User: Which surface of bacterial L-2-amino-thiazoline-4-carboxylic acid hydrolase does this 69-residue minibinder cover?

Target: MVEEQVSGEKAVENVLIMAERLAFLHYAFAKTLEDALPKETAETLIRSAIEKYGQLAAESVMENLKQQGLKPTLKNFKYGKDLPSMGWKFVPMEMPADKPEGKISKITYCPMAEAWKKLGPDGVRLGKRYCQIDQEKYKAYGKGYKCFHDRNTMDGDDCCVIRVELNGQEEREK

Starting binder: MAIQLSPKDREILESEAAQVLWFDGPSPEGVEAIRKASPEDLAELMQQFNAGKAAEFEAVLERILRKAQ

Predicted starting complex, target first:
Amino acid sequence: MVEEQVSGEKAVENVLIMAERLAFLHYAFAKTLEDALPKETAETLIRSAIEKYGQLAAESVMENLKQQGLKPTLKNFKYGKDLPSMGWKFVPMEMPADKPEGKISKITYCPMAEAWKKLGPDGVRLGKRYCQIDQEKYKAYGKGYKCFHDRNTMDGDDCCVIRVELNGQEEREK
Amino acid sequence: MAIQLSPKDREILESEAAQVLWFDGPSPEGVEAIRKASPEDLAELMQQFNAGKAAEFEAVLERILRKAQ
Repeated sequence: MVEEQVSGEKAVENVLIMAERLAFLHYAFAKTLEDALPKETAETLIRSAIEKYGQLAAESVMENLKQQGLKPTLKNFKYGKDLPSMGWKFVPMEMPADKPEGKISKITYCPMAEAWKKLGPDGVRLGKRYCQIDQEKYKAYGKGYKCFHDRNTMDGDDCCVIRVELNGQEEREK
Repeated sequence: MAIQLSPKDREILESEAAQVLWFDGPSPEGVEAIRKASPEDLAELMQQFNAGKAAEFEAVLERILRKAQ
């Protein structure tokens, strides 16, 4: 076989392009709702859309795990083919000693957040609504999982910190 | 046929492997082993991960960890 390789740089570029388009699509729907409806109604619909989106993401992860014969544990989440993180920048971070068992991620570059920031204050405000997807997908993935955005660059922080913990409950399908 | 990695492609692949391990509660040993891994082992590690072959991924990871000792 004549091997044609996609360089790592080209693969990252392609993911970054799609991440920007996803961010813009969210903004387009959110802004359209906000412009067409009373503010409270628009906020409710945006929240509901992200809740459903998070549920669909979790369902896709669980189906992919089932096809591999894997249980839907926190360890196995990465095997369920959630949104590719290629192009995001992660920095090692340990779970703080005073927090429950779980997982933590520190992100210093999010291409979706950068896309929303380019759209100005409305982009930041409406784009941040999308970040709730993390809470919704882990909630749908397992009853005992709680997800927190301890820091968010769209709040002015220098990074995002996303923490998932069990809050004292056992994994359901262990 | 051996896979050649440019320095930039190696950096990206290392970052992706480290990100995958960080979602599991990463260890300093795991991060160092990824940094020391041969281009071939690192490429195989991520190939198995991307193909959805969890058992094969874990086997390659264990090999990488042993080699780093």

Expert: Its first helix lies across target Gly8, Glu9 and Val12 and the loops and strand from Ser85 to Pro92. Its third and fourth helices meet the target helix bearing Lys78 and Tyr79. All structures and binding effects here are computed, not measured, and may be mistaken.

User: True or false: the Ala54Pro mutant and the starting binder bind about equally?

Expert: False; the mutant is predicted to bind worse. Ala54, in the binder's fourth helix, rests against target Tyr79, whereas the mutant cannot be placed reliably. Proline may distort the backbone there. The starting binder remains the working design.

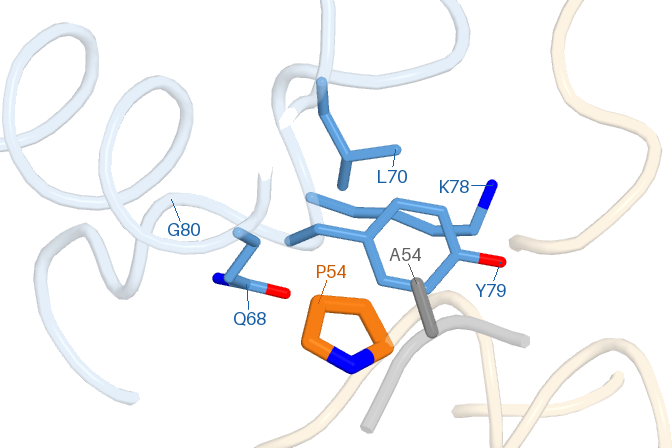
Ala54Pro is overlaid on the earlier pose, with the old side chain gray, the new one orange and target residues, including Lys78 and Tyr79, blue. Here and below, any dashes link polar atoms that lie close in one sampled model; the text follows the consensus of the predictions, so the two can differ.

User: What does Ala51Met do to binding?

Expert: Nothing notable; predicted binding holds steady. Both side chains only graze target Lys81 from the third helix, so methionine's extra length appears to find nothing useful. The substitution is not kept.

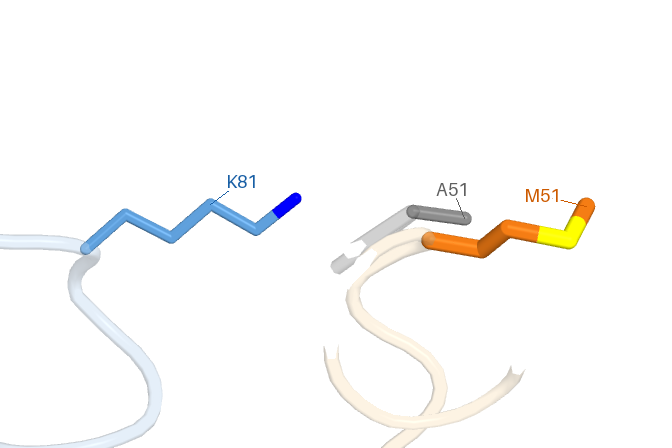
Ala51Met is shown beside target Lys81.

User: What does Glu58Gln do to affinity?

Expert: It reduces predicted affinity. Glu58, in the binder's fourth helix, lies against target Tyr79 and hydrogen-bonds to it; the mutant's pose is uncertain. Glutamine is similar in size but neutral, suggesting that negative charge matters near this lysine-rich surface. Glutamate stays.

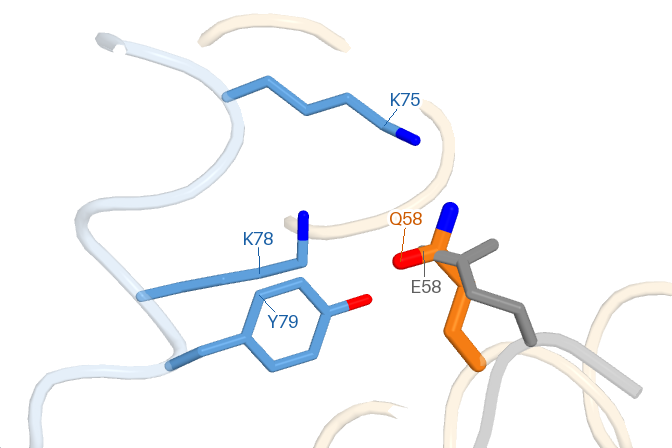
Glu58Gln is overlaid on the earlier pose near target Lys75, Lys78 and Tyr79.

User: Do Asp9Met, Ile12Val and Phe49Val together compromise recognition?

Expert: No, predicted recognition improves, and this becomes the working design. In the first helix, binder Asp9 touches target Ser7 and hydrogen-bonds to the Gly8 backbone; methionine instead lies against target Gly8, Glu9 and Val12. Binder position 12 gives up target Gly8 and Glu9 but keeps Val12, while position 49 still meets target Lys78 and Tyr79.

The binder also shifts. Its Ser6 and Ser15 gain hydrogen bonds to target Glu9 and the Trp88 backbone, respectively, and its Glu11 forms a salt bridge with target Lys89. Binder Lys8, Gln19 and Trp22 release target Glu9, Trp88 and Pro92, respectively. Removing a negative charge beside target Glu9 may help, but no single substitution can be credited.

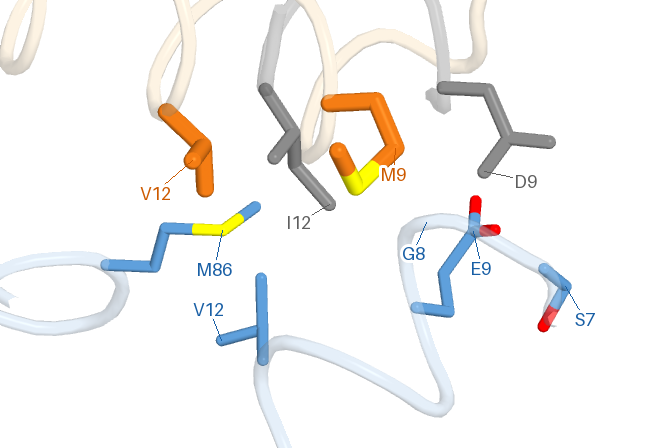
Asp9Met and Ile12Val are shown with target Gly8, Glu9 and Val12.

User: Your verdict on Val20Arg, Val31Trp and Ala54Leu together: help, hindrance or neither?

Expert: A large hindrance to predicted binding, so none is kept. The original residues touch target Lys78, Pro92 and Tyr79, respectively, and no dependable pose emerges afterward. Crowding, or repulsion between arginine and lysine, could be responsible, but the effects are not separated.

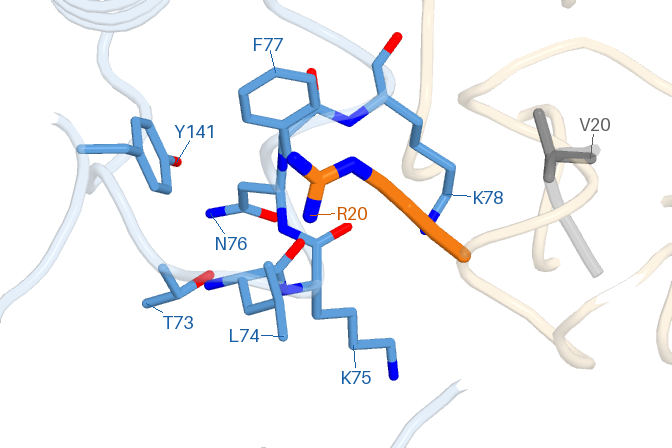
Val20Arg is overlaid on the earlier pose near target Leu74, Lys75 and Lys78.

User: True or false: Gly52Ser binds about as well as the working design?

Expert: False; it is predicted to bind far worse. Binder Gly52 only brushes target Gln68, Leu70 and Tyr79, which hardly explains why the mutant lacks a clear pose. Its loop may need backbone angles that glycine adopts most easily. Glycine stays.

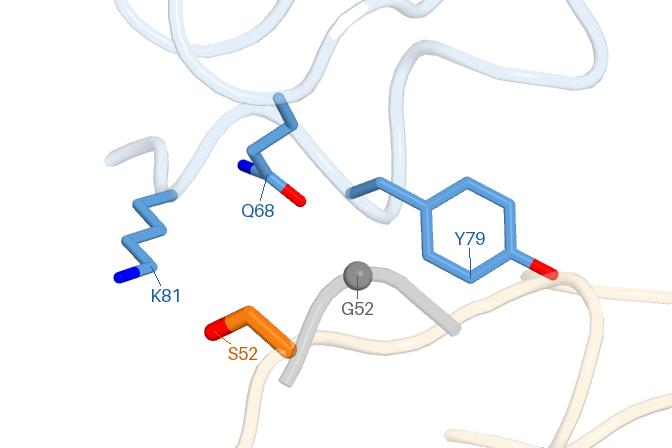
Gly52Ser is overlaid on the earlier pose near target Gln68, Tyr79 and Lys81.

User: What does Ala54Gln do to binding?

Expert: It weakens predicted binding and is dropped. Glutamine keeps alanine's contact with target Tyr79 and also reaches Leu70, so lost contacts are not the explanation. Confining a longer, polar side chain may cost more than it returns.

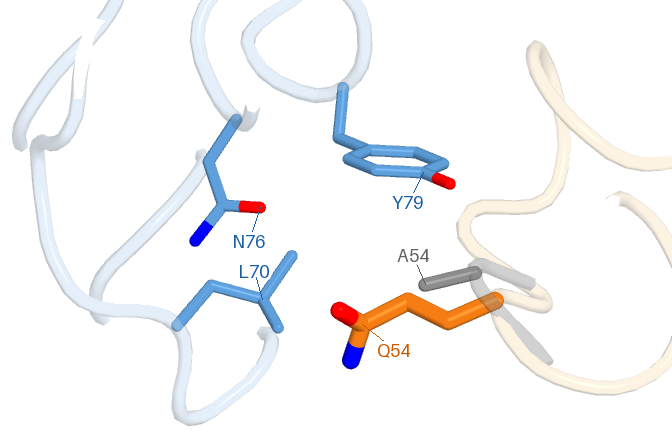
Ala54Gln is shown with target Leu70, Asn76 and Tyr79.

User: How does Glu16Phe affect affinity?

Expert: It sharply reduces predicted affinity. Glu16, in the binder's first helix, nestles against target Ser85 and Met86, hydrogen-bonding to the serine and the methionine backbone. A phenyl ring cannot make those bonds, which may be why the mutant has no settled placement. Glutamate remains.

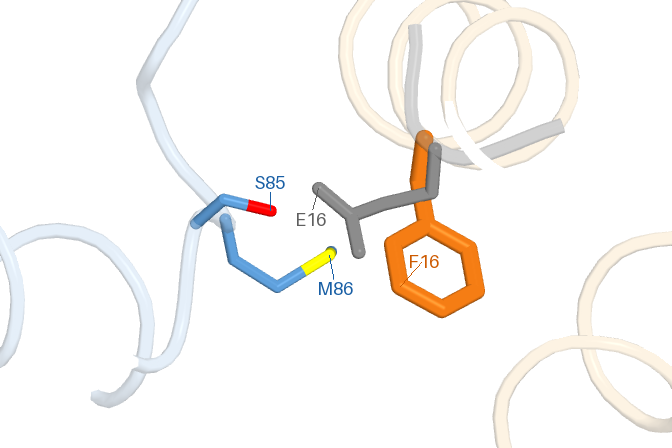
Glu16Phe is shown with target Ser85 and Met86.

User: Does Ala54Leu alone compromise recognition?

Expert: Yes, predicted recognition suffers badly. Alanine's fit against target Tyr79 gives way to an uncertain pose. With proline and glutamine also losing, this spot seems to suit a small, helix-friendly residue, and alanine stays.

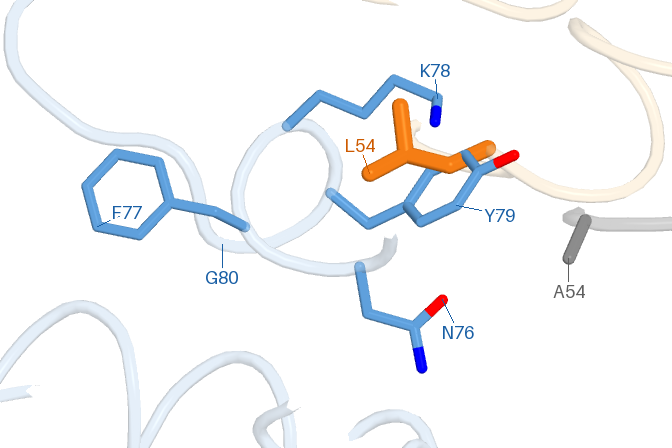
Ala54Leu is overlaid on the earlier pose near target Asn76, Lys78 and Tyr79.

User: Is Val49Pro a help, a hindrance or neither?

Expert: A major hindrance in the predictions. Binder Val49 leans on target Lys78 and Tyr79, while the mutant finds no convincing placement. Proline lacks a backbone amide hydrogen and probably disrupts the third helix. Valine is retained.

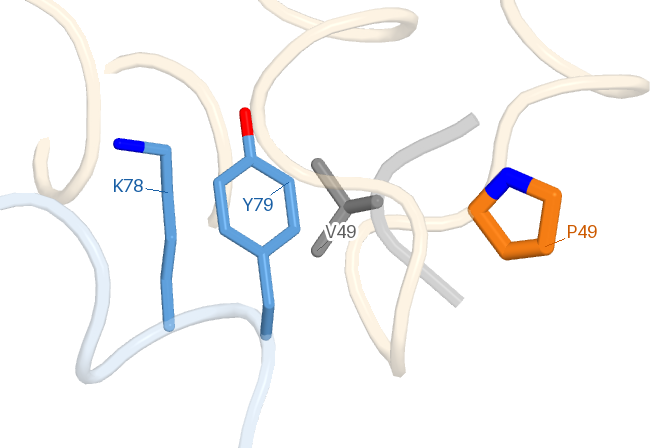
Val49Pro is overlaid on the earlier pose beside target Lys78 and Tyr79.

User: True or false: combining Ile3Arg, Val12Leu and Ser15Asp leaves binding about equal?

Expert: False; predicted binding is far worse, and all are discarded. Binder Ile3, in a loop, has no steady partner, binder Val12 touches target Val12, and binder Ser15 hydrogen-bonds to the backbone of target Trp88 and Phe90. The mutant's pose is unresolved. Aspartate cannot donate a hydrogen bond as serine does, a plausible but unisolated cause.

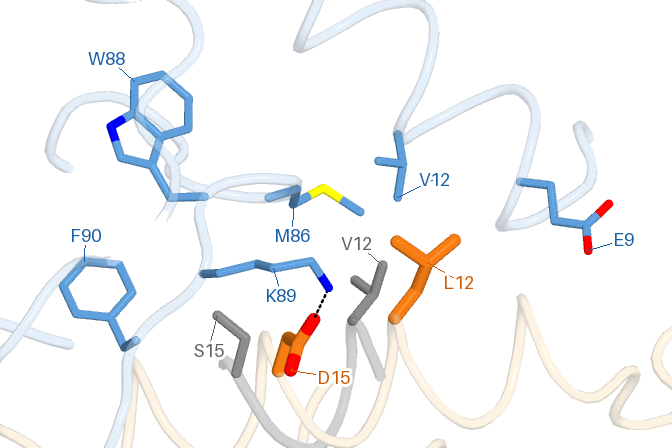
Ser15Asp and Val12Leu are shown with target Val12, Trp88 and Phe90.

User: What does Met9Ile do to binding?

Expert: It weakens predicted binding. Isoleucine keeps target Gly8 and Glu9 but trades Val12 for Gln5. The pose shifts: binder Leu5 gains target Gln5, and binder Phe23 gains target Lys75 and Leu166, but binder Glu16 loses its packing against target Ser85 and Met86 and its bond to the Met86 backbone. Flexible, unbranched methionine may seat the helix better, and it stays.

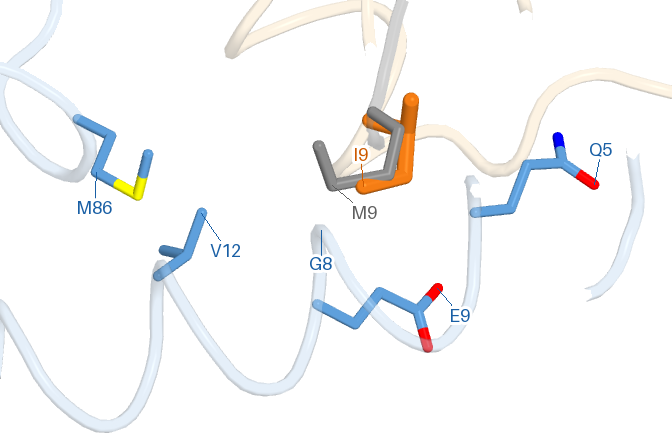
Met9Ile is shown with target Gln5, Gly8, Glu9 and Val12.

User: What do Gln19Ala, Phe23Met and Ala54Val together do to affinity?

Expert: They reduce predicted affinity and are not kept. Binder Gln19 hydrogen-bonds to target Ser85 and touches Phe90, binder Phe23 lies against target Leu74, Phe77 and Lys78, and binder Ala54 meets target Tyr79. The mutant has no trustworthy pose. A lost bond, a lost ring or added bulk could each contribute.

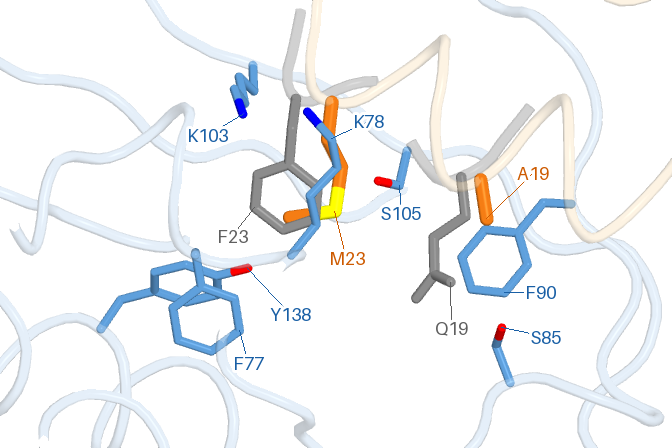
Phe23Met and Gln19Ala are shown with target Phe77, Lys78, Ser85 and Phe90.

User: Does Trp22Met compromise recognition?

Expert: No, predicted recognition improves greatly, making this the working design. Trp22, in the binder's first helix, contacts target Lys103, Ile104, Ser105, Tyr138 and Val164 and hydrogen-bonds to the Ile104 backbone. Methionine keeps only the packing against Lys103 through Ser105.

Meanwhile, binder Phe23 gains target Lys103, and binder Val31 gains target Met93 and Glu94. Binder Gln19 loses its bond to target Ser85, and binder Phe57 leaves target Tyr79. A slimmer side chain may let neighboring parts of the binder settle more comfortably.

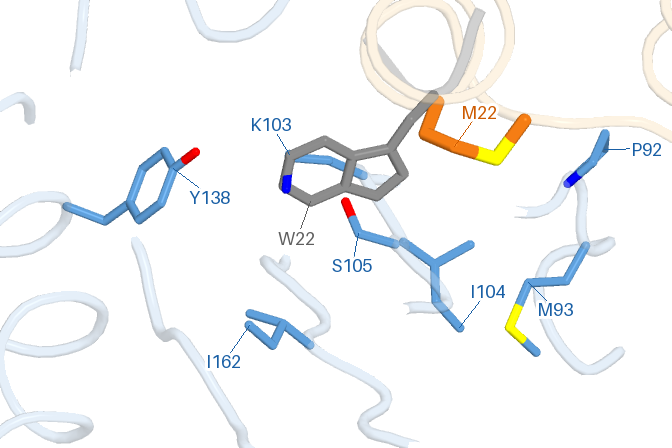
Trp22Met is shown with target Pro92, Lys103, Ile104, Ser105 and Tyr138.

User: Your verdict on Ser15Leu, Glu16Phe and Gly52Phe together?

Expert: A severe hindrance to predicted binding, so the working design stands. The mutant, which cannot be positioned with confidence, removes the side chains bonding to target Ser85, Met86, Trp88 and Phe90, plus the loop glycine near target Tyr79. Glu16Phe is damaging alone in the earlier design; the others' shares are unknown.

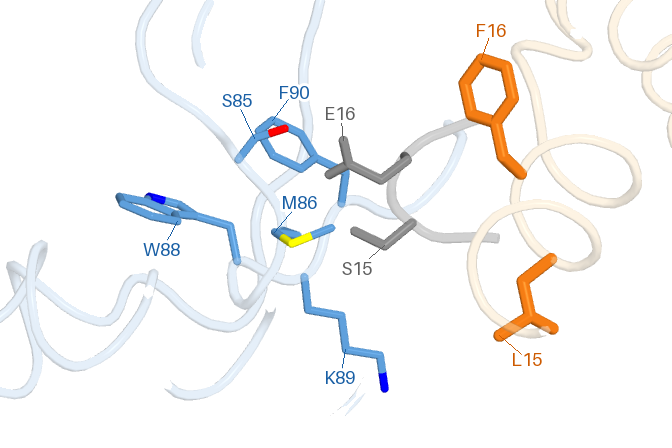
Glu16Phe and Ser15Leu are overlaid on the earlier pose near target Ser85, Met86, Trp88 and Phe90.

User: True or false: the Phe57Tyr mutant and the working design bind about equally?

Expert: False; the mutant is predicted to bind better and becomes the working design. Either ring rests against target Lys78 from the fourth helix. The hydroxyl may suit these polar surroundings, but it shows no new bond to the target, so the contacts leave the gain unexplained.

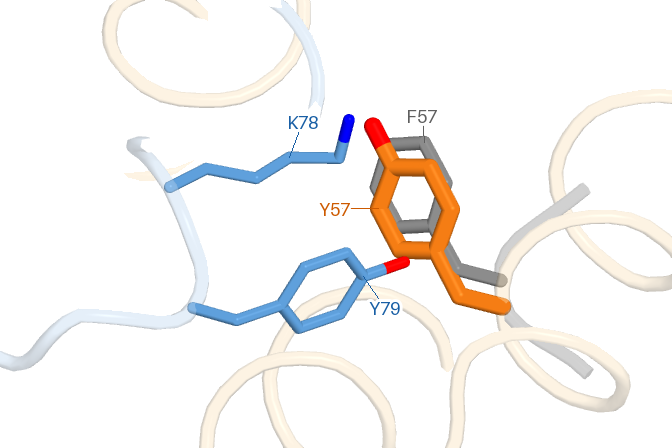
Phe57Tyr is shown with target Lys78 and Tyr79.

User: What does Pro26Val do to binding?

Expert: It greatly weakens predicted binding. Pro26, in a binder loop, fits against target Glu94, Met95 and Ile104, with a backbone-to-backbone hydrogen bond to Met95. Valine merely skims target Pro92, and binder Val31 loses target Met93 and Glu94. Proline probably holds the loop in shape, and it stays.

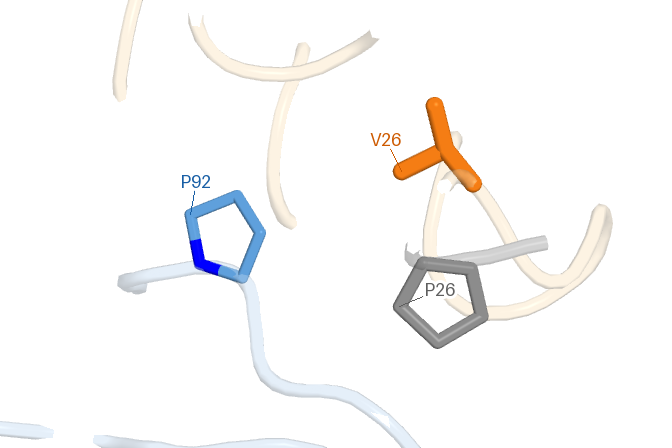
Pro26Val is shown near target Pro92, with the old binder overlaid on the new pose.

User: Which design is best overall?

Expert: The one carrying Asp9Met, Ile12Val, Trp22Met, Phe49Val and Phe57Tyr. It is predicted to bind far better than the starting binder, with a confidently modelled interface.

Final binder: MAIQLSPKMREVLESEAAQVLMFDGPSPEGVEAIRKASPEDLAELMQQVNAGKAAEYEAVLERILRKAQ

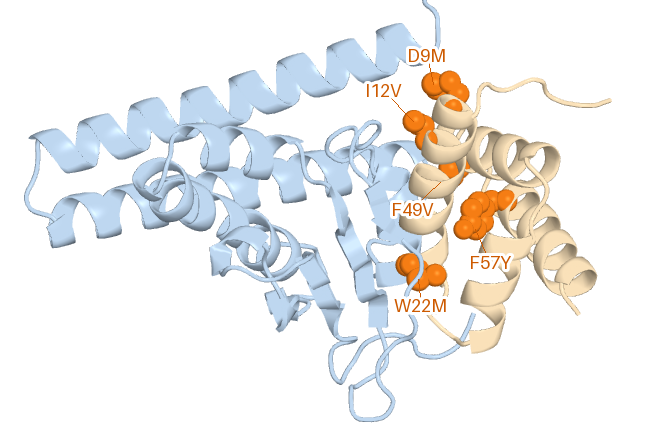
The whole final complex shows the target pale blue, the binder pale orange and side chains that differ from the start as orange spheres.

User: What does this target want from a binder?

Expert: The predictions favor a first helix with nonpolar ends to its contact face and a polar middle. Flexible Met9 and compact Val12 cover the target's helix near its N-terminus, while binder Ser15 and Glu16 hydrogen-bond to the target backbone at Met86, Trp88 and Phe90. Position 22 favors methionine over tryptophan and rests on target Pro92 in the final model. Binder Phe23 covers target Leu74, Phe77 and Lys78, and binder Pro26 and Val31 hold the target's Pro92 to Met95 loop.

Around target Lys78 and Tyr79, the favored binder has valine at 49, glycine at 52, alanine at 54 and tyrosine at 57. Its acidic residues pair with target lysines: Glu11 with Lys89, Asp24 with Lys75 and Lys78, and Glu58 with Lys75.

The predictions disfavor proline at helical positions 49 and 54, larger residues at 52 or 54, isoleucine at 9, phenylalanine at 16, valine at 26 and loss of the charge at 58. As positions 22 and 54 show, a side chain that touches more of the target does not necessarily improve predicted binding.